# Fitting a nanobody to an acidic ferredoxin surface

An acid-rich protein surface poses an awkward problem: its carboxylates are well hydrated, so a binder that covers them must replace their bonds to water while also finding nonpolar surface to pack against. The target here, a putative dioxygenase ferredoxin subunit from Gammaproteobacteria, posed that problem to a nanobody (VHH).

Target sequence: MTSSDWTAVARVGEIPDQQCLRCDIDDEPIAVYNLRGEYFAIEDRCSHDDGELADGWVENGCAVCPRHGARFDIRTGRVTAPPAYEDIHSFPLRVVGDVIEVYDDRD

Starting nanobody: QVQLQESGGGLVQAGGSLRLSCTTSGFTVIYGAMSWFRQAPGEEREFVGAIRLRDGSTDYADSVKGRFTISRDNAKNTFYLQMNSLKTEDTAVYYCAKSNVSRRVRDELFVSYWGQGTQVTVSS

This is the structural model for those sequences.
Amino acid sequence: MTSSDWTAVARVGEIPDQQCLRCDIDDEPIAVYNLRGEYFAIEDRCSHDDGELADGWVENGCAVCPRHGARFDIRTGRVTAPPAYEDIHSFPLRVVGDVIEVYDDRD
Amino acid sequence: QVQLQESGGGLVQAGGSLRLSCTTSGFTVIYGAMSWFRQAPGEEREFVGAIRLRDGSTDYADSVKGRFTISRDNAKNTFYLQMNSLKTEDTAVYYCAKSNVSRRVRDELFVSYWGQGTQVTVSS
Repeated sequence: MTSSDWTAVARVGEIPDQQCLRCDIDDEPIAVYNLRGEYFAIEDRCSHDDGELADGWVENGCAVCPRHGARFDIRTGRVTAPPAYEDIHSFPLRVVGDVIEVYDDRD
Repeated sequence: QVQLQESGGGLVQAGGSLRLSCTTSGFTVIYGAMSWFRQAPGEEREFVGAIRLRDGSTDYADSVKGRFTISRDNAKNTFYLQMNSLKTEDTAVYYCAKSNVSRRVRDELFVSYWGQGTQVTVSS
């Protein structure tokens, strides 16, 4: 089986604004965020210490790791504040009807 | 590659017990759930129960509550469905499944992997 299939992760309306939902896609724990009605998927991992970003909160479109305050741009996965210095993966996402789908485009 | 293989199905007398196993390979994720569904001839597939991977909490269909129990053995990559007080209406093909999310365990839309199924037949 190839990894070319999109994975259903939520329906529109299930993720409150400025919050996220955790899900599994193959071997990847990811977080899917709602930012003012737009949805984005990034690794649920702080690149500093592998902590779960979904345990934290959102400020100015960034996921804030609660352990040491590292920040990641939710739209892109780019690191925006220390102590993390490495980007995390951002996953393709689409909405088909009222279903939010994510694609694991690694490899 | 994620693979799911059911075993333990068979013929059992009403009132009896049976334990199904689902052996898993190819995944290490922690946020979803392992679940059981079943399908009787001529019926839609229905949810039986699930165990959430992160916290071990369980959910059961009303029709099986108190009679069926889901458990797991992480060392063997196996999870189980213990079926007690079996009734003829429990006759079905039973499928193990991996769900992507723990919030929607009853919804087949969020199942990413299915086993091949194992037949359970309950005679009166």

All structures and effects on binding were computed, not measured. Numbering runs sequentially along each chain rather than following an antibody scheme, and residues are the binder's unless labelled as the target's. Each trial modified the incumbent, the best design up to then.

## 1. Tyr31Phe

Tyr31Phe made predicted binding worse. In CDR1, Tyr31 had rested against target Arg22, Cys23 and Pro29 and hydrogen-bonded to target Asp44 and Glu52. The variant had no reliable binding pose, plausibly because phenylalanine lacks the hydroxyl that served those acids.

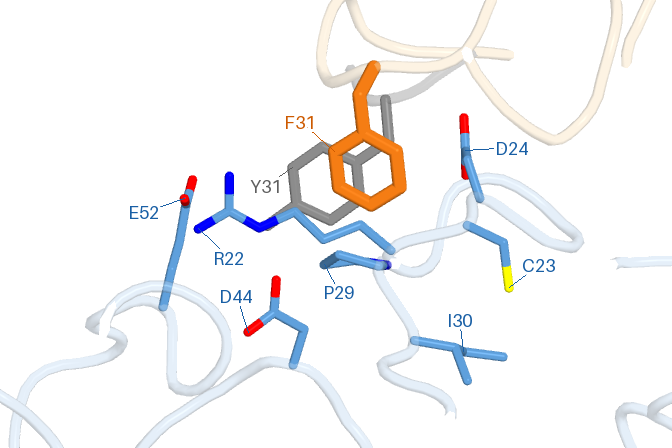
Tyr31Phe near target Arg22, Asp44 and Glu52, with the old side chain gray, the new one orange and target residues blue. Each close-up shows one of several predicted models, with close polar atoms joined by dashes; only those that persist from model to model count as bonds in the text.

## 2. Val101Tyr + Arg103Leu + Asp107Trp

In a word, the prediction for Val101Tyr + Arg103Leu + Asp107Trp was worse. In CDR3, Val101 had sat against target Cys23, while Arg103 and Asp107 grazed target Glu14 and Arg11, respectively. Added bulk may have interfered, but no dependable complex emerged to show how.

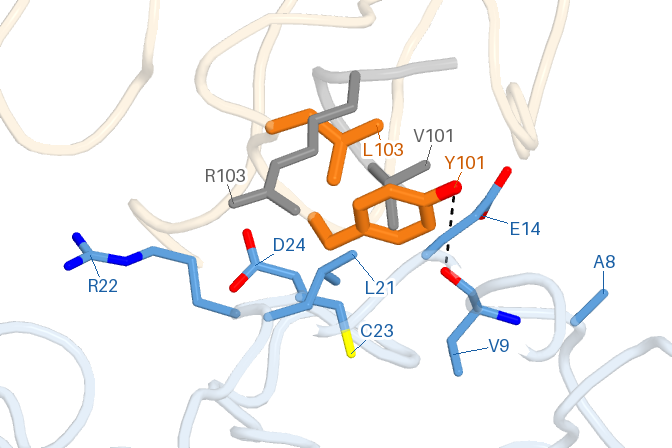
Val101Tyr + Arg103Leu near target Glu14, Leu21 and Cys23.

## 3. Gly32Ser + Lys98Val + Arg104Lys

With Gly32Ser + Lys98Val + Arg104Lys, modelled association was disfavored relative to the incumbent. Target Asp24 had a hydrogen bond with the Gly32 backbone and a salt bridge with Lys98, while Arg104 paired with target Glu14. Valine cannot supply lysine's charge, though an uncertain pose and simultaneous replacements left the cause open.

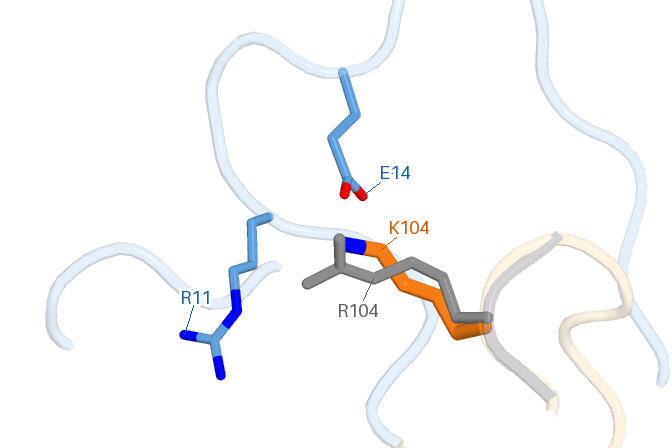
Arg104Lys laid onto the earlier design's pose, beside target Arg11 and Glu14.

## 4. Tyr31Phe + Asn100Arg + Phe110Tyr

The Tyr31Phe + Asn100Arg + Phe110Tyr variant performed better in the predictions and became the incumbent. Arg100 kept asparagine's hydrogen bonds to the backbone of target Ala8 and Asp24 and added packing against Asp24. Nearby, Arg103 gained a salt bridge to target Glu14 and contacts with target Val9 and Ala10.

Tyr110 covered the same strand as before, while Phe31 retained only target Arg22 and Cys23. Arginine plausibly suited the acidic surroundings, but its contribution was not isolated here.

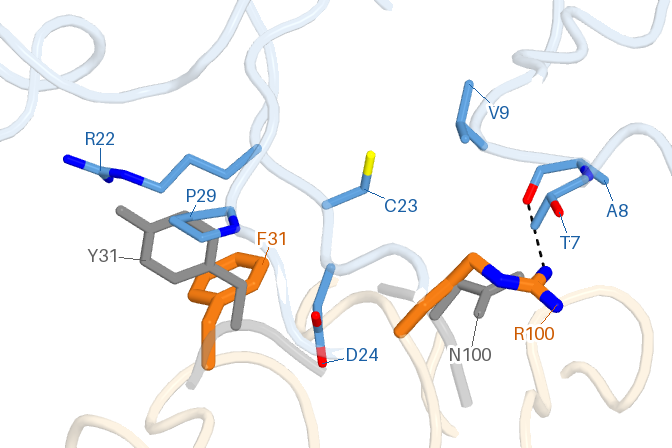
Tyr31Phe + Asn100Arg near target Thr7, Ala8, Arg22 and Asp24.

## 5. Thr28His + Val29Arg + Tyr113Glu

Once Thr28His + Val29Arg + Tyr113Glu was introduced, predicted recognition deteriorated sharply. Thr28 had hydrogen-bonded to target Asp27, Val29 had no lasting contact, and Tyr113 skimmed target Asp26 and Asp27. The variant could not be placed reliably. Losing threonine's hydroxyl and putting glutamate beside aspartates were both possible causes.

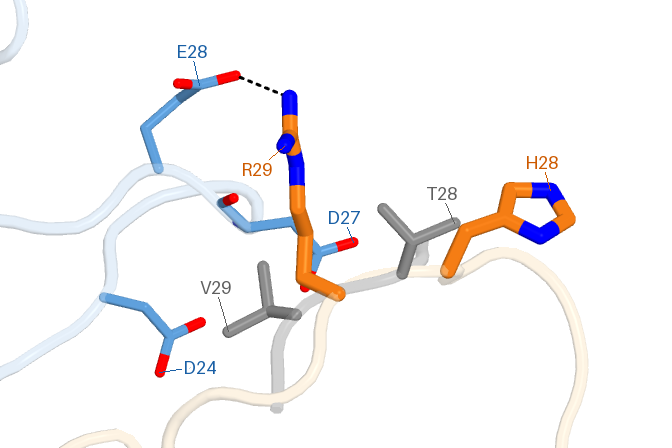
Thr28His + Val29Arg near target Asp24, Asp27 and Glu28.

## 6. Leu109Tyr

Leu109Tyr made computed binding far worse. Leu109 had lain against target Ala8, and the tyrosine variant found no convincing pose. A long, rigid ring probably fitted poorly where an aliphatic side chain had sat.

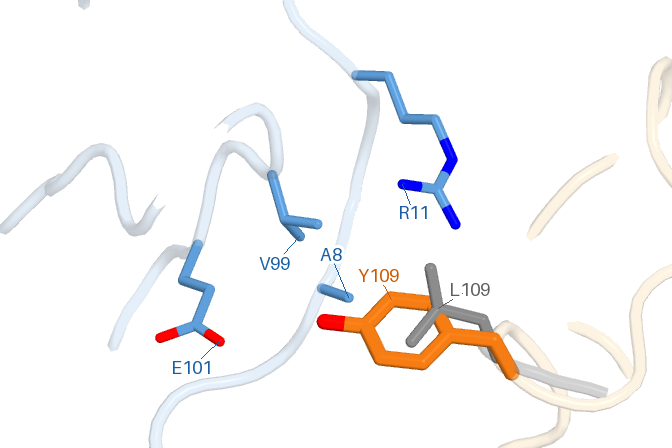
Leu109Tyr laid onto the earlier design's pose, near target Ala8, Arg11 and Val99.

## 7. Arg104Asn + Tyr110Phe

I would sum up the prediction for Arg104Asn + Tyr110Phe as better, and both were carried forward. Asn104 replaced a salt bridge to target Glu14 with a hydrogen bond, and Phe110 covered target Ala8, Val9 and Ala10 just as tyrosine had. Arg103 lost its recently gained interactions, so the contacts did not readily explain the improvement.

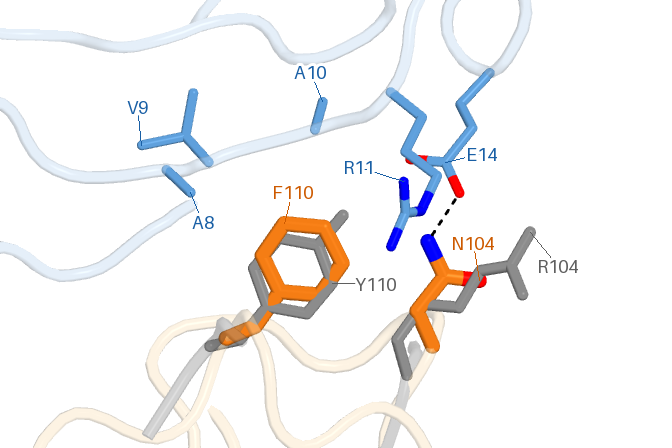
Arg104Asn + Tyr110Phe near target Ala8, Val9, Ala10 and Glu14.

## 8. Phe31His

With Phe31His, predicted association was about on par with the incumbent, so Phe31 stayed. Histidine exchanged packing against target Arg22 and Cys23 for target Asp24 and Pro29, and its backbone hydrogen-bonded to that aspartate. The trade appeared even, with neither ring engaging target Asp44 or Glu52.

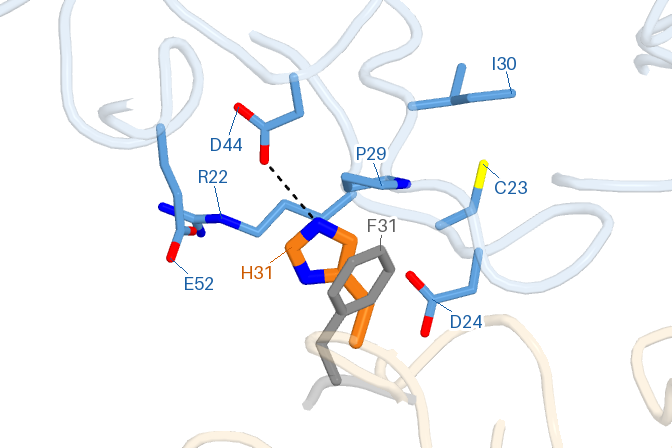
Phe31His near target Arg22, Cys23, Asp24 and Pro29.

## 9. Arg100Tyr

The Arg100Tyr variant performed far worse than the incumbent in the calculations. Arg100 had linked the target strands carrying Ala8 and Asp24, and no trustworthy pose survived its replacement. Tyrosine may have been too bulky and rigid to keep the hydrogen bonds that both asparagine and arginine allowed.

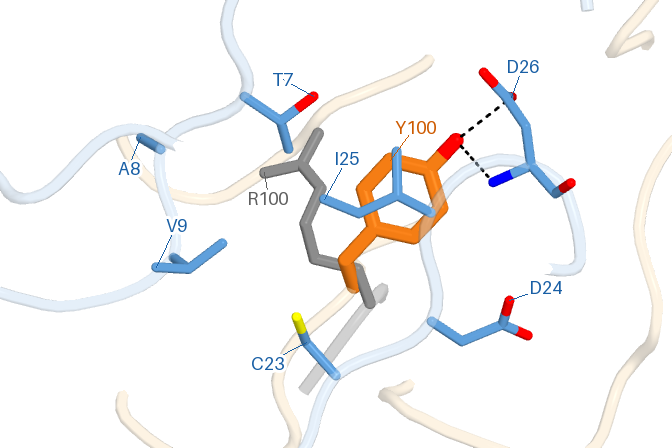
Arg100Tyr near target Thr7, Ala8 and Asp24.

## 10. Phe27Tyr

With Phe27Tyr in place, modelled recognition deteriorated. This CDR1 ring went from brushing target Asp27 to packing against it, but the Thr28 backbone lost its hydrogen bond to that residue, and Arg54 in CDR2 lost its salt bridge to target Asp55. The closer contact apparently cost more than it returned.

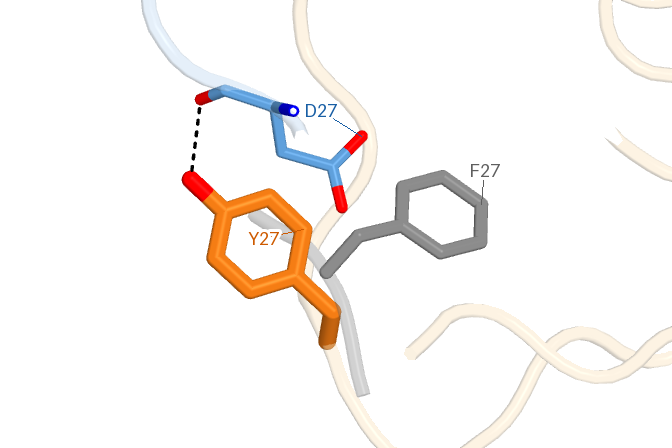
Phe27Tyr beside target Asp27.

## 11. Asp107Leu

Asp107Leu made expected binding far worse. Asp107 had formed a salt bridge with target Arg11, a basic spot on this acidic protein. Leucine offered no countercharge, which may explain why the variant lacked a well-defined pose.

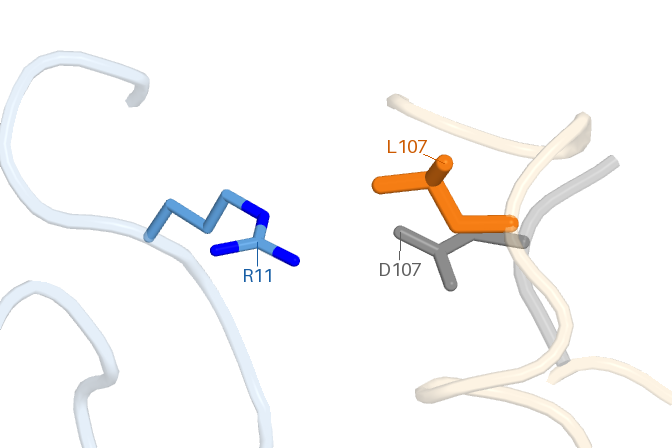
Asp107Leu beside target Arg11.

## 12. Leu109Ile

The word for Leu109Ile's predicted effect was neutral, and leucine stayed. Both isomers nestled against target Ala8 and Val99, suggesting that this patch tolerated different branching when size and hydrophobicity were preserved.

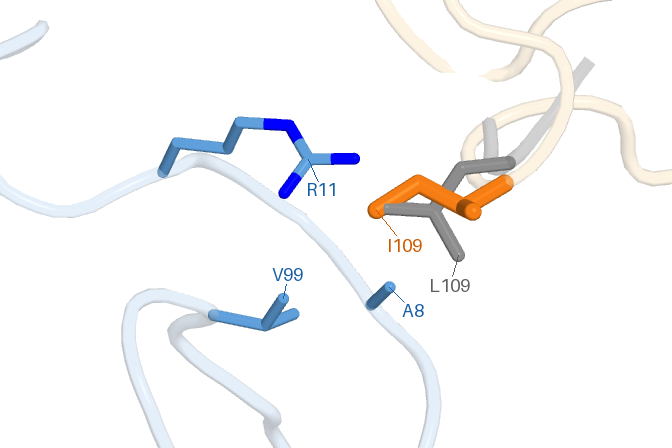
Leu109Ile near target Ala8, Arg11 and Val99.

## 13. Val101Asp + Arg103Met + Leu109Phe

For Val101Asp + Arg103Met + Leu109Phe, computed association was strongly disfavored. Val101 had lightly touched target Val9, Arg22 and Cys23. Arg103 had met target Leu21 and the backbone of target Glu14, while Leu109 occupied its small nonpolar patch. Without a credible pose, I could only suspect the new charge at 101 or the ring at 109.

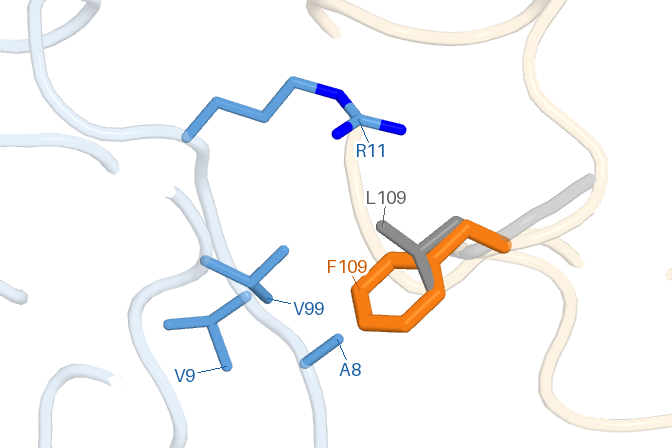
Leu109Phe laid onto the earlier design's pose, near target Ala8, Val9 and Val99.

## 14. Val29Asn + Lys98His + Tyr113Val

The Val29Asn + Lys98His + Tyr113Val variant was predicted to perform worse than the incumbent. Asn29 hydrogen-bonded to target Asp24 and Asp27 but gave up valine's packing. His98 hardly reached target Asp24, lysine's salt-bridge partner, and Val113 lost tyrosine's hydrogen bond to target Asp26. The new polar contacts seemingly failed to cover these losses.

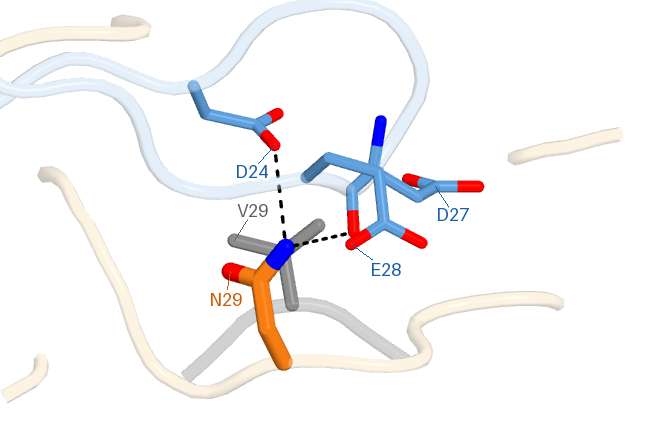
Val29Asn near target Asp24, Asp27 and Glu28.

## 15. Phe31Tyr

When Phe31Tyr was made, predicted recognition improved greatly, giving a new incumbent. The restored hydroxyl hydrogen-bonded to target Asp44, and packing spread from target Arg22 and Cys23 to target Pro29, Asp44 and Glu52. Val29 also gained contact with target Glu28 and Pro29, and Arg54 with target Arg22. Consistent with trial 1, the hydroxyl seemed to anchor the ring and help seat its neighbors.

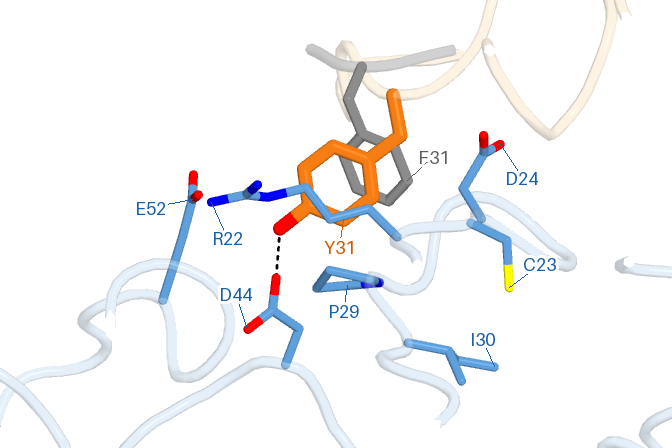
Phe31Tyr near target Arg22, Pro29, Asp44 and Glu52.

## 16. Val101Ile + Asn104Gly + Tyr113Lys

Val101Ile + Asn104Gly + Tyr113Lys made modelled binding far worse. Ile101 kept valine's contacts with target Val9, Leu21 and Cys23, but Gly104 lost the hydrogen bond to target Glu14, and Lys113 lost a glancing contact with target Asp26. Glycine may also have loosened CDR3, since the contacts alone hardly explained so large a drop.

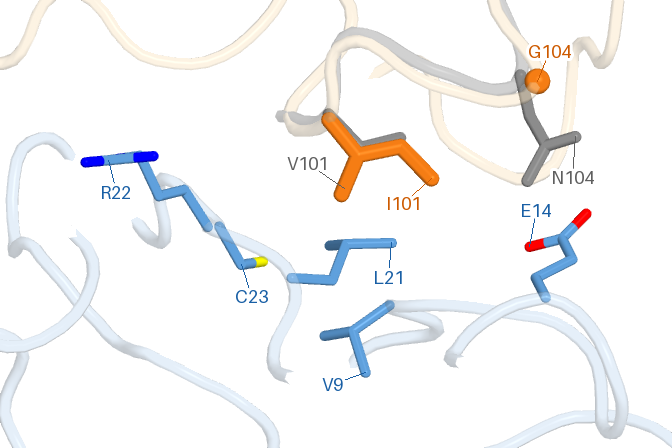
Val101Ile + Asn104Gly near target Val9, Glu14, Leu21 and Cys23.

## 17. Tyr31Thr + Val101Ile + Asp107Trp

In short, the prediction for Tyr31Thr + Val101Ile + Asp107Trp was far worse, with no secure pose. Threonine was probably too short to reach target Asp44, tryptophan could not form a salt bridge with target Arg11, and isoleucine added bulk where valine had met target Leu21. Their effects could not be separated.

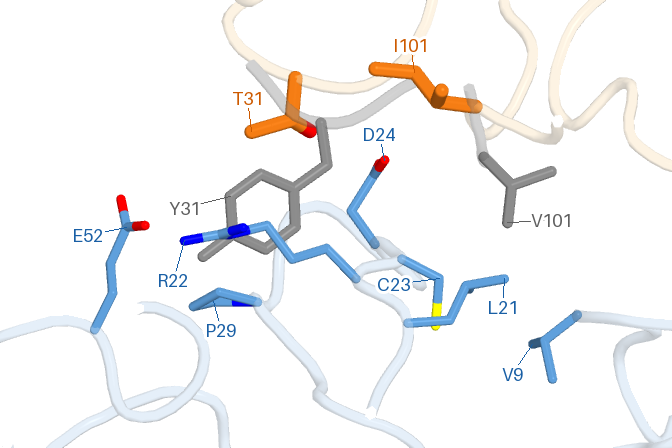
Tyr31Thr + Val101Ile laid onto the earlier design's pose, near target Leu21, Cys23, Pro29 and Glu52.

## 18. Arg103Ile

With Arg103Ile, predicted association was favored over the incumbent, and the replacement was kept. Arg103 had been leaning on target Glu14 without forming a salt bridge. Isoleucine preserved that contact and added target Leu21, plausibly trading an underused charge for hydrophobic packing.

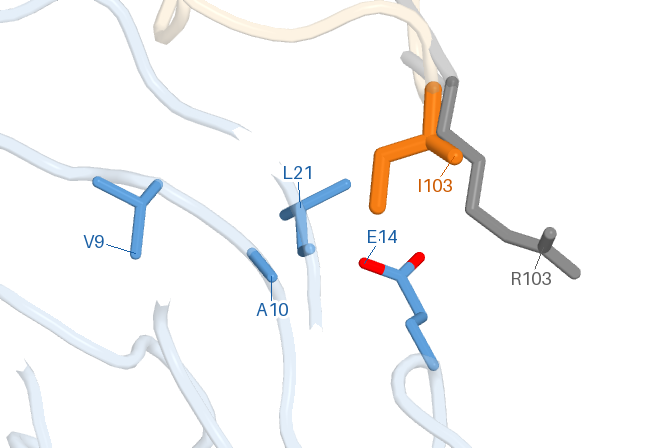
Arg103Ile near target Val9, Ala10, Glu14 and Leu21.

## What this target wants from a binder

The best design overall carried Asn100Arg + Arg103Ile + Arg104Asn. It had a confidently modelled interface and was predicted to bind far better than the start.

Final sequence: QVQLQESGGGLVQAGGSLRLSCTTSGFTVIYGAMSWFRQAPGEEREFVGAIRLRDGSTDYADSVKGRFTISRDNAKNTFYLQMNSLKTEDTAVYYCAKSRVSINVRDELFVSYWGQGTQVTVSS

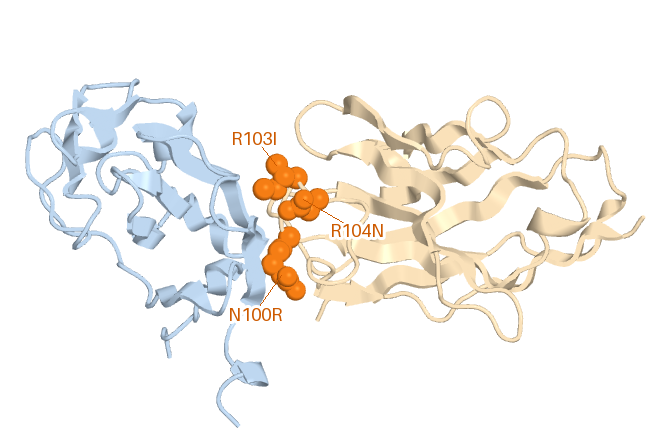
The final complex, with the target pale blue, the binder pale orange and side chains that differ from the start as orange spheres.

The predictions favored specific partners for the target's charges. Tyrosine at 31 was the clearest case, with its ring packed and its hydroxyl on target Asp44. Around it, Thr28 met target Asp27, Arg54 paired with target Glu52 and Asp55, Lys98 with target Asp24, and Asp107 with target Arg11. Neutral Asn104 sufficed for target Glu14.

Along the target's strands, they favored arginine at 100, hydrogen-bonded to the target backbone, together with nonpolar packing from valine at 101, isoleucine at 103, leucine or isoleucine at 109, and phenylalanine at 110.

Single replacements argued against tyrosine at 27, 100 or 109, and against removing the hydroxyl at 31 or the acid at 107. Replacing Lys98, Val101 or Tyr113 was also disfavored, but only ever in combinations, so those warnings were less certain.